The target is a bacterial ferritin-like domain-containing protein.

Target sequence: MQDALALLIRQLRGAYSGELAAGHAYRGHWRSVRDAAERERIRSIEGEEWHHRKLVGELLAQVGAKPSRVREAIFFVIGKTIAALCHVGGRFVPMYGAGKLERHNIVEYEDAAQYAARCGHDEMIECLLTMAETEWEHEQYFRERVGGHPLLRVFRLWDPPPPKETIRAKKRAA

Starting nanobody sequence: QVQLQESGGGLVQAGGSLRLSCAASGNISDIYRMGWYRQAPGKEREFVAAIYSDGDIHYADSVKGRFTISRDNAKNTVYLQMNSLKPEDTAVYYCASDDGKYWGQGTQVTVSS

Predicted structure:
């Protein structure tokens, strides 16, 4: 069985670099969106991903760990590539991809909170669950933006997350 | 917890100006965005303007060129200068922090013809 602290550090390193990619990807995304309200909302989501990266970096430092330099370089390239592709994918594809990614991110932060609890870092749990709730709100936004689109016949809508309040309810039960 | 307090609403004739203020207090150190929204009777709440911690500013198309958002970091206060007001600007104006995580109570703006 892998040590809970090692799992937490792996999860935080993944999240730290993933937020770098997300930040750059969302920057390309909102710049490709014409509707002013949608542009501003996605711009605000970029800002929240930057903030999540700062928080995850602080959590990594708290456990004496550092980001992976190789992972940082790889995710930088991924983020820039996705940013560029937002300009050729039309409106639907970036919205759909963002929603699927956010669906995954909810679980990643929930798992990080579980690992923090298992290794005695209960002080991190509130921060991690708050980030999961923020990712939940992002997923809801993108799910709404793609709702009813004809391309859902091909791409198929991803599975929804549980209701937002379950994020904290699951943690208390655990 | 963040508390937002709006002020500056009121009644004004078309073509006039108003300046709204939104003072933020509480755990404000991590606020990265402050924004203004408005809701007219029978309509959905709509985005008006936002200012980010890096100075980036966004406006809705309907207010661009007439409204100016600004920030005084020393007072933790965001302002909305509304010029050349039109009757269609009549609404309750809400201040919001970040992506709508915290909301003010709203302030009524009424523009008479």
């Amino acid at each position: 069985m892998q040590d809970a602290l090692a799992l937490l550090i792996r999860q935080l390193r993944g999240a730290y670099s993933g937020e770098l990619a997300a930040g750059h990807a969302y920057r390309g995304h909102w710049r490709s969106v014409r509707d002013a309200a949608e542009r501003e909302r996605i711009r605000s989501i970029e800002g929240e991903e930057w903030h999540h990266r700062k928080l995850v970096g602080e959590l990594l430092a708290q456990v004496g760990a550092k980001p992976s330099r190789v992972r940082e370089a790889i995710f930088f390239v991924i983020g820039k590539t996705i940013a560029a592709l937002c300009h050729v994918g039309g409106r639907f594809v970036p919205m759909y991809g963002a929603g699927k990614l956010e669906r995954h991110n909810i679980v990643e932060y929930e798992d990080a909170a579980q690992y923090a609890a298992r290794c005695g870092h209960d002080e991190m749990i509130e921060c991690l669950l708050t980030m999961a709730e923020t990712e939940w709100e992002h997923e809801q936004y993108f799910r709404e933006r793609v709702g009813g689109h004809p391309l859902l016949r091909v791409f198929r809508l991803w599975d929804p997350p549980p209701p937002k309040e379950t994020i904290r309810a699951k943690k208390r039960a655990a | 917890q963040v508390q937002l307090q709006e002020s500056g609403g009121g009644l004004v004739q078309a073509g006039g100006s108003l300046r709204l203020s939104c003072a933020a207090s509480g755990n404000i150190s991590d606020i990265y965005r402050m924004g203004w929204y408005r809701q007219a009777p029978g309509k959905e709440r709509e985005f008006v303007a936002a200012i980010y911690s890096d100075g980036d500013i966004h406006y809705a198309d309907s207010v661009k060129g007439r409204f100016t958002i600004s920030r005084d970091n020393a007072k933790n206060t965001v302002y909305l200068q509304m010029n050349s007001l039109k009757p269609e600007d009549t609404a309750v104006y809400y201040c919001a922090s970040d992506d709508g995580k915290y909301w003010g109570q709203g302030t009524q703006v009424t523009v008479s013809s």

All structures and outcomes described here are predicted by a model rather than measured, and real binding may differ.

The first variant carries Y52N in the nanobody's CDR2 loop. Tyr52 hydrogen-bonds to the target's Glu40 and Ser44 backbone, and rests against Arg43 and Ser44. The substitution is predicted to be deleterious, so the starting design remains the parent sequence. The variant cannot be placed reliably on the target. Asparagine can form hydrogen bonds, but it is probably too short to reach the same partners, and it has no ring to lay against the helix.

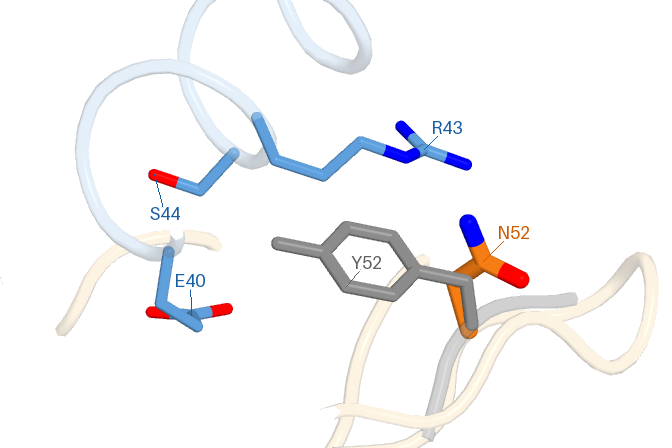
Y52N laid onto the parent's pose, with the old side chain in gray, the new one in orange and target residues Glu40, Arg43 and Ser44 in blue. Each close-up shows one of several predicted models, with close polar atoms joined by dashes; the text counts only contacts that most of the models share.

D54E lengthens a CDR2 aspartate that forms a salt bridge with target Arg43. Computed binding goes down, and the binding mode becomes uncertain. Since the charge is preserved, the result suggests that geometry matters here: an extra methylene group shifts the carboxylate and makes it more mobile.

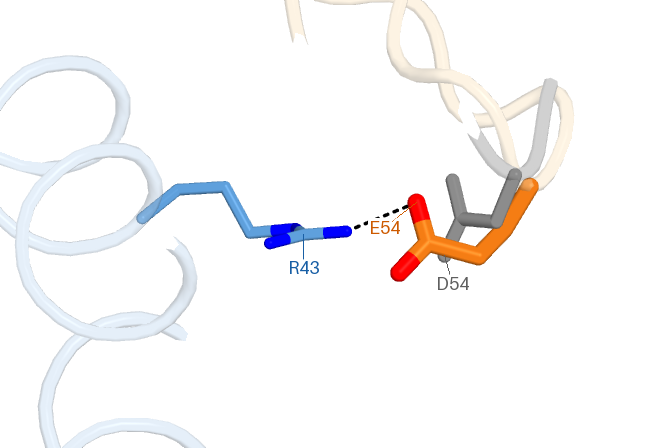
D54E beside target Arg43.

H58Y replaces a CDR2 histidine that lies against the target's Trp30, Glu40 and Arg43. The variant ranks lower than the parent sequence. No dependable arrangement of the complex emerges, so the cause is open, although the longer, hydroxyl-tipped side chain may fit poorly among these neighbours.

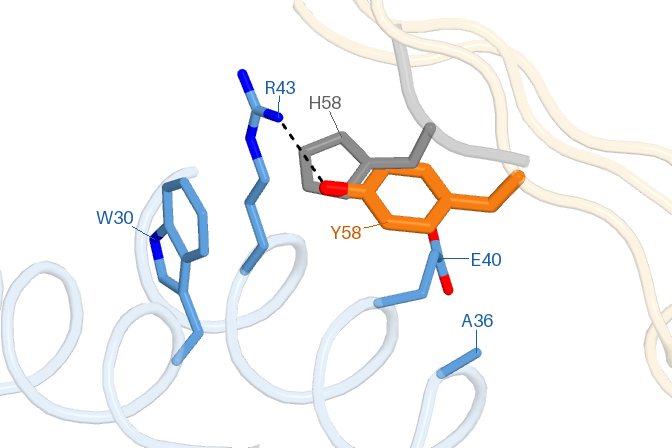
H58Y with target residues Trp30, Ala36, Glu40 and Arg43.

One position along, Y59W enlarges a tyrosine that only grazes target Ala36. The substitution is predicted to be neutral and is not retained. Tryptophan makes no persistent contact with the target, so its additional surface presumably goes unused.

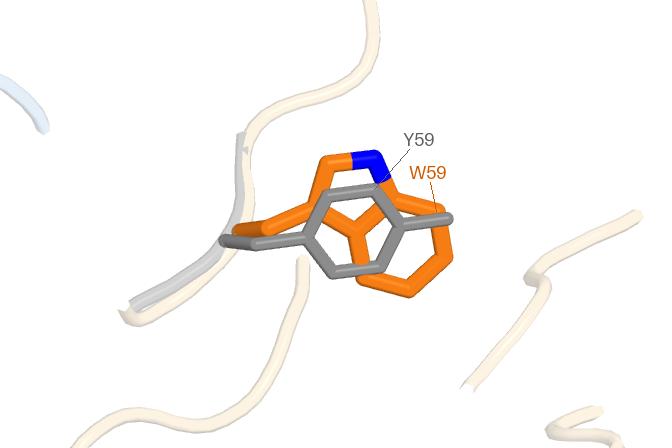
Y59W, with no target residue near enough to be drawn.

In CDR1, Y32N alters a tyrosine that covers the target's Gly47 and Glu48 and hydrogen-bonds to Glu48 and the backbone of Ser44. The modelled interaction gets much weaker, and the nanobody has no well-defined position. A glycine leaves a shallow patch on a helix where a flat ring can approach the backbone closely. Asparagine probably can neither cover that patch nor reach the polar groups around it.

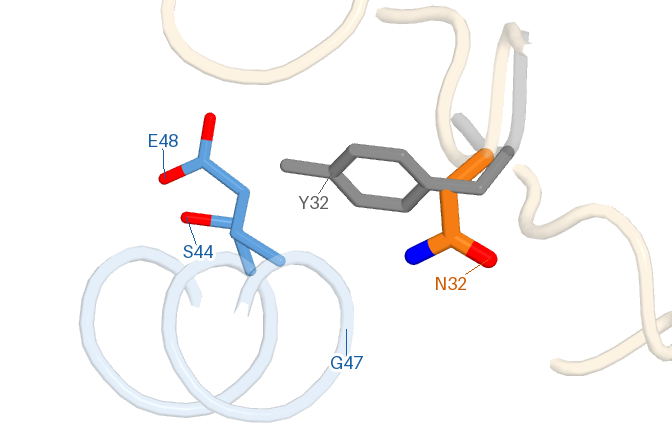
Y32N superimposed on the parent's pose, with target Ser44, Gly47 and Glu48.

A50N puts an amide in place of a CDR2 methyl group that is in marginal contact with target Glu40. This variant ranks far lower, and its placement is unreliable. Crowding is a plausible cause. The nanobody's Arg33, Phe47 and Tyr52 already gather around that glutamate, and a larger side chain could disturb their arrangement.

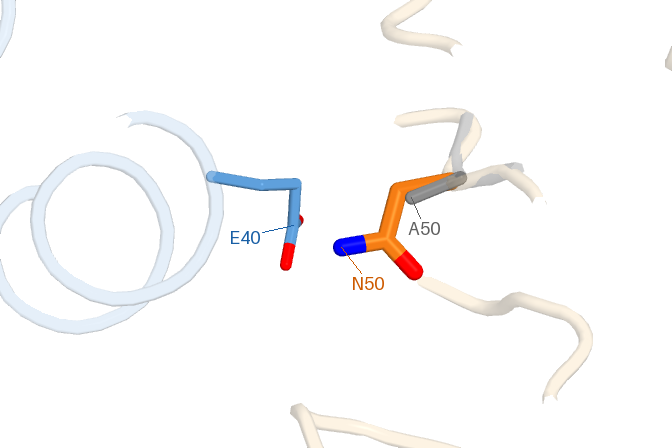
A50N laid onto the parent's pose near target Glu40.

D56P exchanges another CDR2 aspartate that pairs with target Arg43. Computed binding falls sharply, with no trustworthy model of the complex. Proline removes the negative charge, but it also restricts the backbone and lacks an amide hydrogen. The lost salt bridge and a distorted loop could both contribute, and this variant cannot separate them.

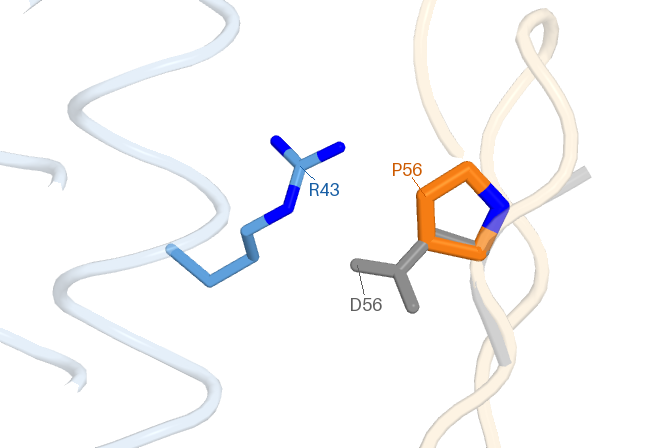
D56P superimposed on the parent's pose, with target Arg43.

H58F returns to the histidine that contacts the target's Trp30, Glu40 and Arg43. The substitution is predicted to be strongly beneficial, and the variant becomes the parent sequence. Phe58 keeps those neighbours and also meets target Arg39, while elsewhere the hydrogen bond from nanobody Tyr32 to target Glu48 disappears. Although much of this site is charged, a tryptophan ring and the hydrocarbon stems of arginine and glutamate offer a nonpolar surface. Phenylalanine probably suits it better than the more polar histidine or tyrosine.

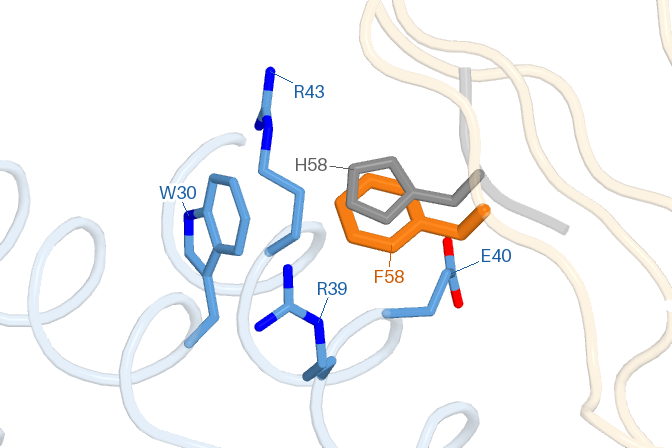
H58F among target residues Trp30, Arg39, Glu40 and Arg43.

With Phe58 in place, Y52N is tried again. Here Tyr52 lies against the target's Glu40, Arg43 and Ser44, hydrogen-bonding to the Glu40 side chain and to the backbone of Glu40 and Ser44. The variant ranks far below its parent sequence and again lacks a settled binding mode. The phenylalanine at position 58 evidently does not make this tyrosine dispensable.

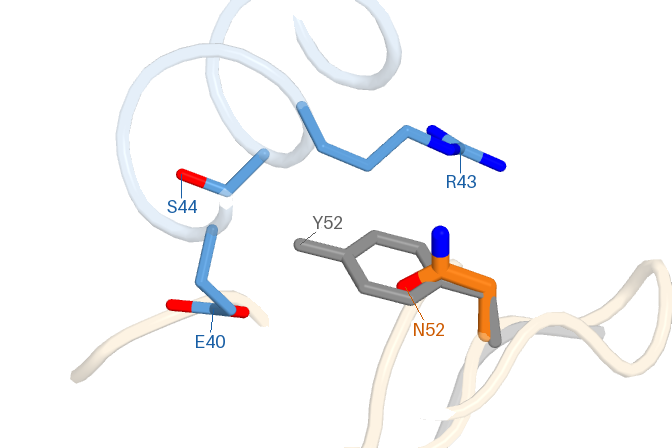
Y52N laid onto the parent's pose, with target Glu40, Arg43 and Ser44.

Y52L gives the same position, facing target Glu40, Arg43 and Ser44, a branched hydrocarbon side chain. The modelled interaction weakens greatly, and the structure is too uncertain to assign new contacts. Leucine offers nonpolar bulk without side-chain hydrogen bonds, whereas asparagine offers hydrogen bonds with little bulk. Together they suggest that the site favors tyrosine's combination of reach, flat ring and hydroxyl.

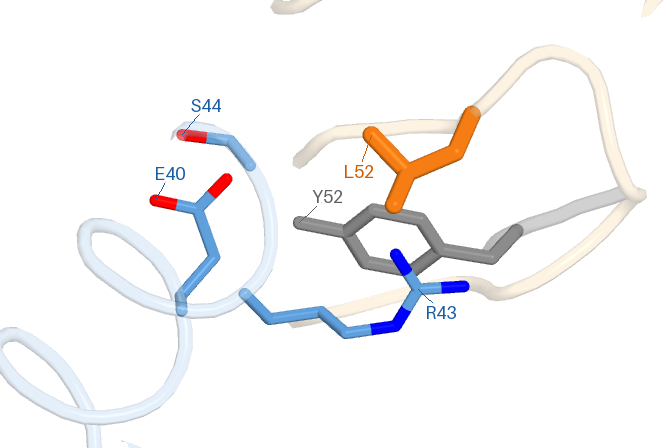
Y52L with target residues Glu40, Arg43 and Ser44.

In CDR3, D98N neutralizes an aspartate that has no lasting contact with the target. Computed binding goes up, and the substitution joins H58F in the parent sequence. Asn98 just brushes target Glu48, and the hydrogen bond between that glutamate and nanobody Tyr32 returns. Because asparagine has nearly the shape of aspartate, relief of charge repulsion is a likely explanation. Like charges need not touch to oppose each other.

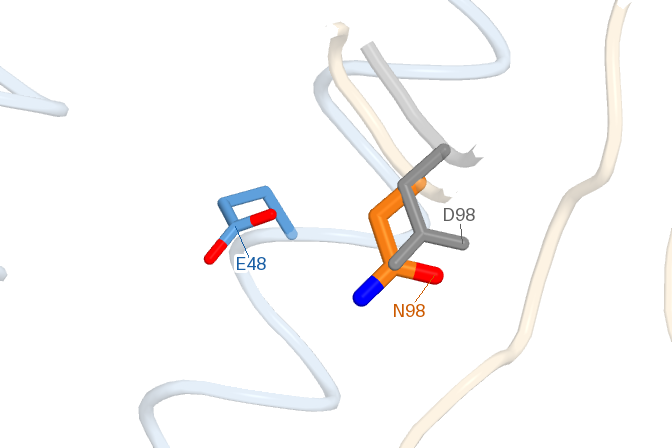
D98N near target Glu48.

D99F changes the adjacent aspartate, which forms a salt bridge with target Arg41 and hydrogen bonds with Ser44 and His138, but also sits near the negative charge of target Glu48. The substitution is predicted to be deleterious. Phe99 leans on the target's Ser44 and Glu48 and makes none of the former polar interactions. These appear to be worth more than the new packing and the removal of a like-charge pair combined.

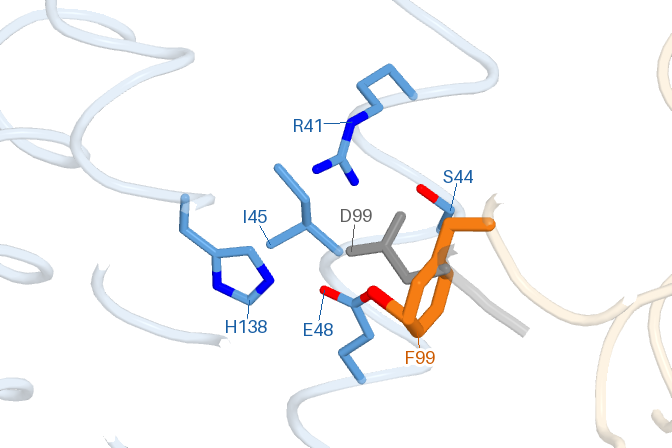
D99F with target residues Arg41, Ser44, Ile45, Glu48 and His138.

Y52L is next made in the parent sequence containing Asn98, where Tyr52 still hydrogen-bonds to target Glu40 and Ser44 and lies against Arg43. The variant ranks much lower and cannot be positioned with any certainty. As before, leucine probably cannot reproduce the tyrosine's polar and aromatic contacts, and the change in CDR3 does not compensate.

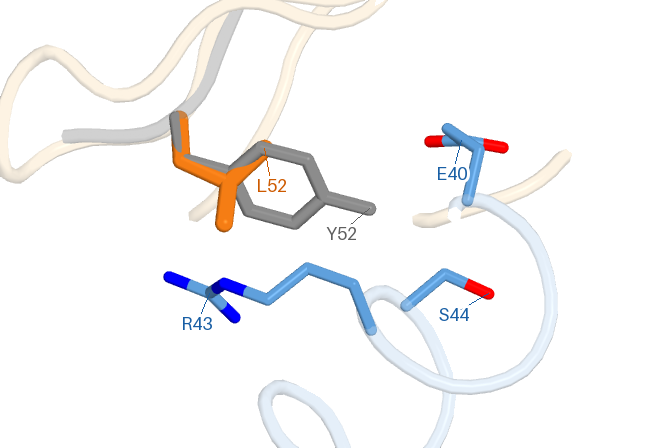
Y52L superimposed on the parent's pose beside target Glu40, Arg43 and Ser44.

Y32K introduces a positive charge in CDR1. The tyrosine it replaces covers target Gly47 and Glu48, with hydrogen bonds to the Glu48 side chain and the backbone of Ser44 and Glu48. Computed binding drops steeply. Despite the nearby glutamate, Lys32 finds no stable partner. Nanobody Asp30 also loses its salt bridge to target Lys54, although framework Phe47 gains a contact with target Ala37. Taken with Y32N, this suggests that a rigid ring helps seat CDR1 on the helix, and that a complementary charge on a flexible chain is no substitute.

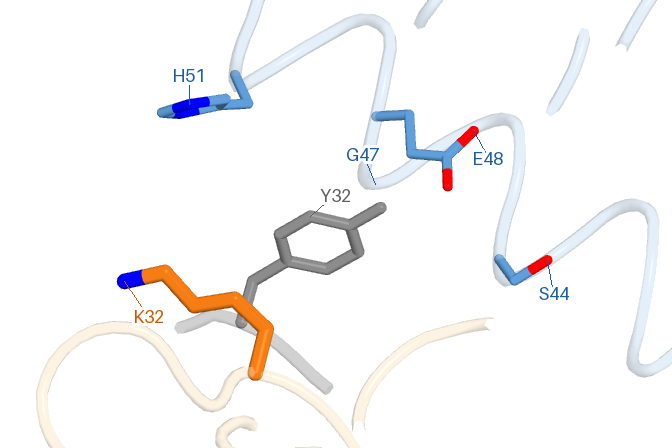
Y32K with target residues Ser44, Gly47, Glu48 and His51.

F58Y adds a hydroxyl to the ring that, in the current parent sequence, touches target Trp30, Glu40 and Arg43. The modelled interaction gets weaker, and phenylalanine stays. Tyr58 remains against Glu40 and Arg43 and gains a hydrogen bond to the arginine, but it loses contact with Trp30. Accommodating the hydroxyl may draw the ring away from the tryptophan, at a cost that the hydrogen bond does not repay. The earlier H58Y result is consistent with this reading.

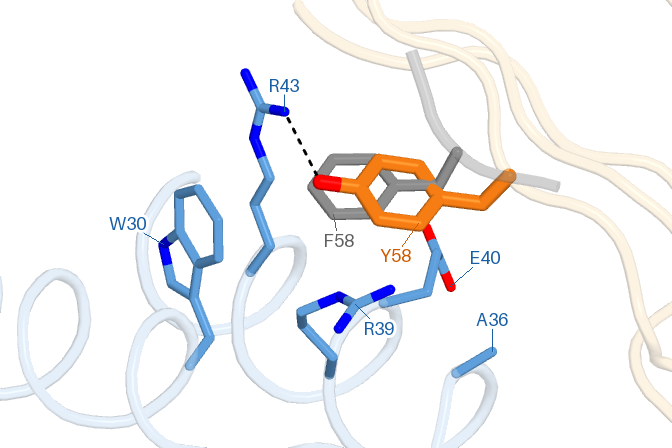
F58Y among target residues Trp30, Ala36, Arg39, Glu40 and Arg43.

G100R places a long, positively charged side chain at a CDR3 glycine that has no consistent target contact. The variant ranks higher and becomes the parent sequence. Arg100 lies against target Arg41 despite their like charges, and nanobody Asp99 now fits closely against target Ser44. Arginines can stack through their flat guanidinium groups, particularly when a carboxylate such as that of Asp99 offsets the repulsion. Replacing glycine may also stiffen the loop, and the contacts do not establish which effect matters.

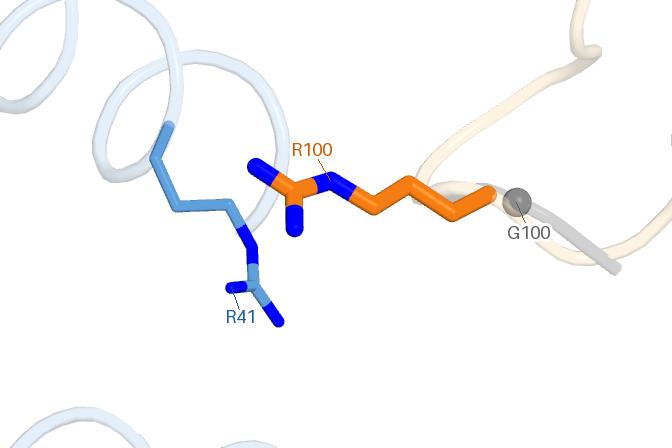
G100R beside target Arg41.

Y59S shortens the CDR2 tyrosine that skims target Ala36. Computed binding is essentially unchanged, and the parent sequence is kept. Serine makes the same glancing contact. With both a larger and a smaller residue tolerated, this side chain seems to contribute little to recognition.

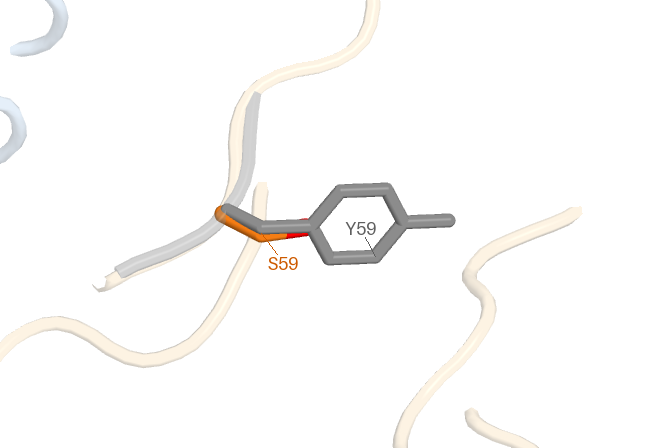
Y59S, with no target residue close enough to be shown.

The best design overall carries H58F+D98N+G100R. It ranks far higher than the starting nanobody, and its interface is predicted with confidence.

Final nanobody sequence: QVQLQESGGGLVQAGGSLRLSCAASGNISDIYRMGWYRQAPGKEREFVAAIYSDGDIFYADSVKGRFTISRDNAKNTVYLQMNSLKPEDTAVYYCASNDRKYWGQGTQVTVSS

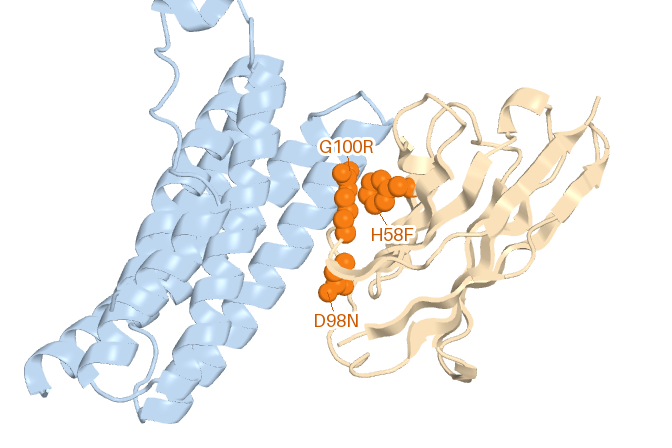
The whole final complex, with the target in pale blue, the nanobody in pale orange and the side chains that differ from the start as orange spheres.

The predictions favor a binder that lays aromatic rings along the target's helical surface from Arg39 to Glu48 and pairs with the charges around them. Nanobody positions 32 and 52 call for tyrosine, which combines close packing with hydrogen bonds to the helix backbone and to target Glu48 and Glu40, respectively. Position 58 does best with phenylalanine, a nonpolar ring set against target Trp30 and its neighbours. Alanine is preferred to the larger asparagine at position 50, whereas position 59 tolerates both large and small side chains.

Among the charged positions, the predictions favor aspartate at 54 and 56 for target Arg43, and at 99 for target Arg41. The final model also has salt bridges from nanobody Asp30 to target Lys54 and from nanobody Arg33 to target Glu40, although neither position is varied. In CDR3, Asp99 is best flanked by a neutral asparagine at 98, near target Glu48, and an arginine at 100, against target Arg41. The changes to avoid are replacing either key tyrosine with a nonaromatic residue, adding a hydroxyl at 58, lengthening the acid at 54, placing proline at 56, and trading the polar contacts of Asp99 for hydrophobic bulk.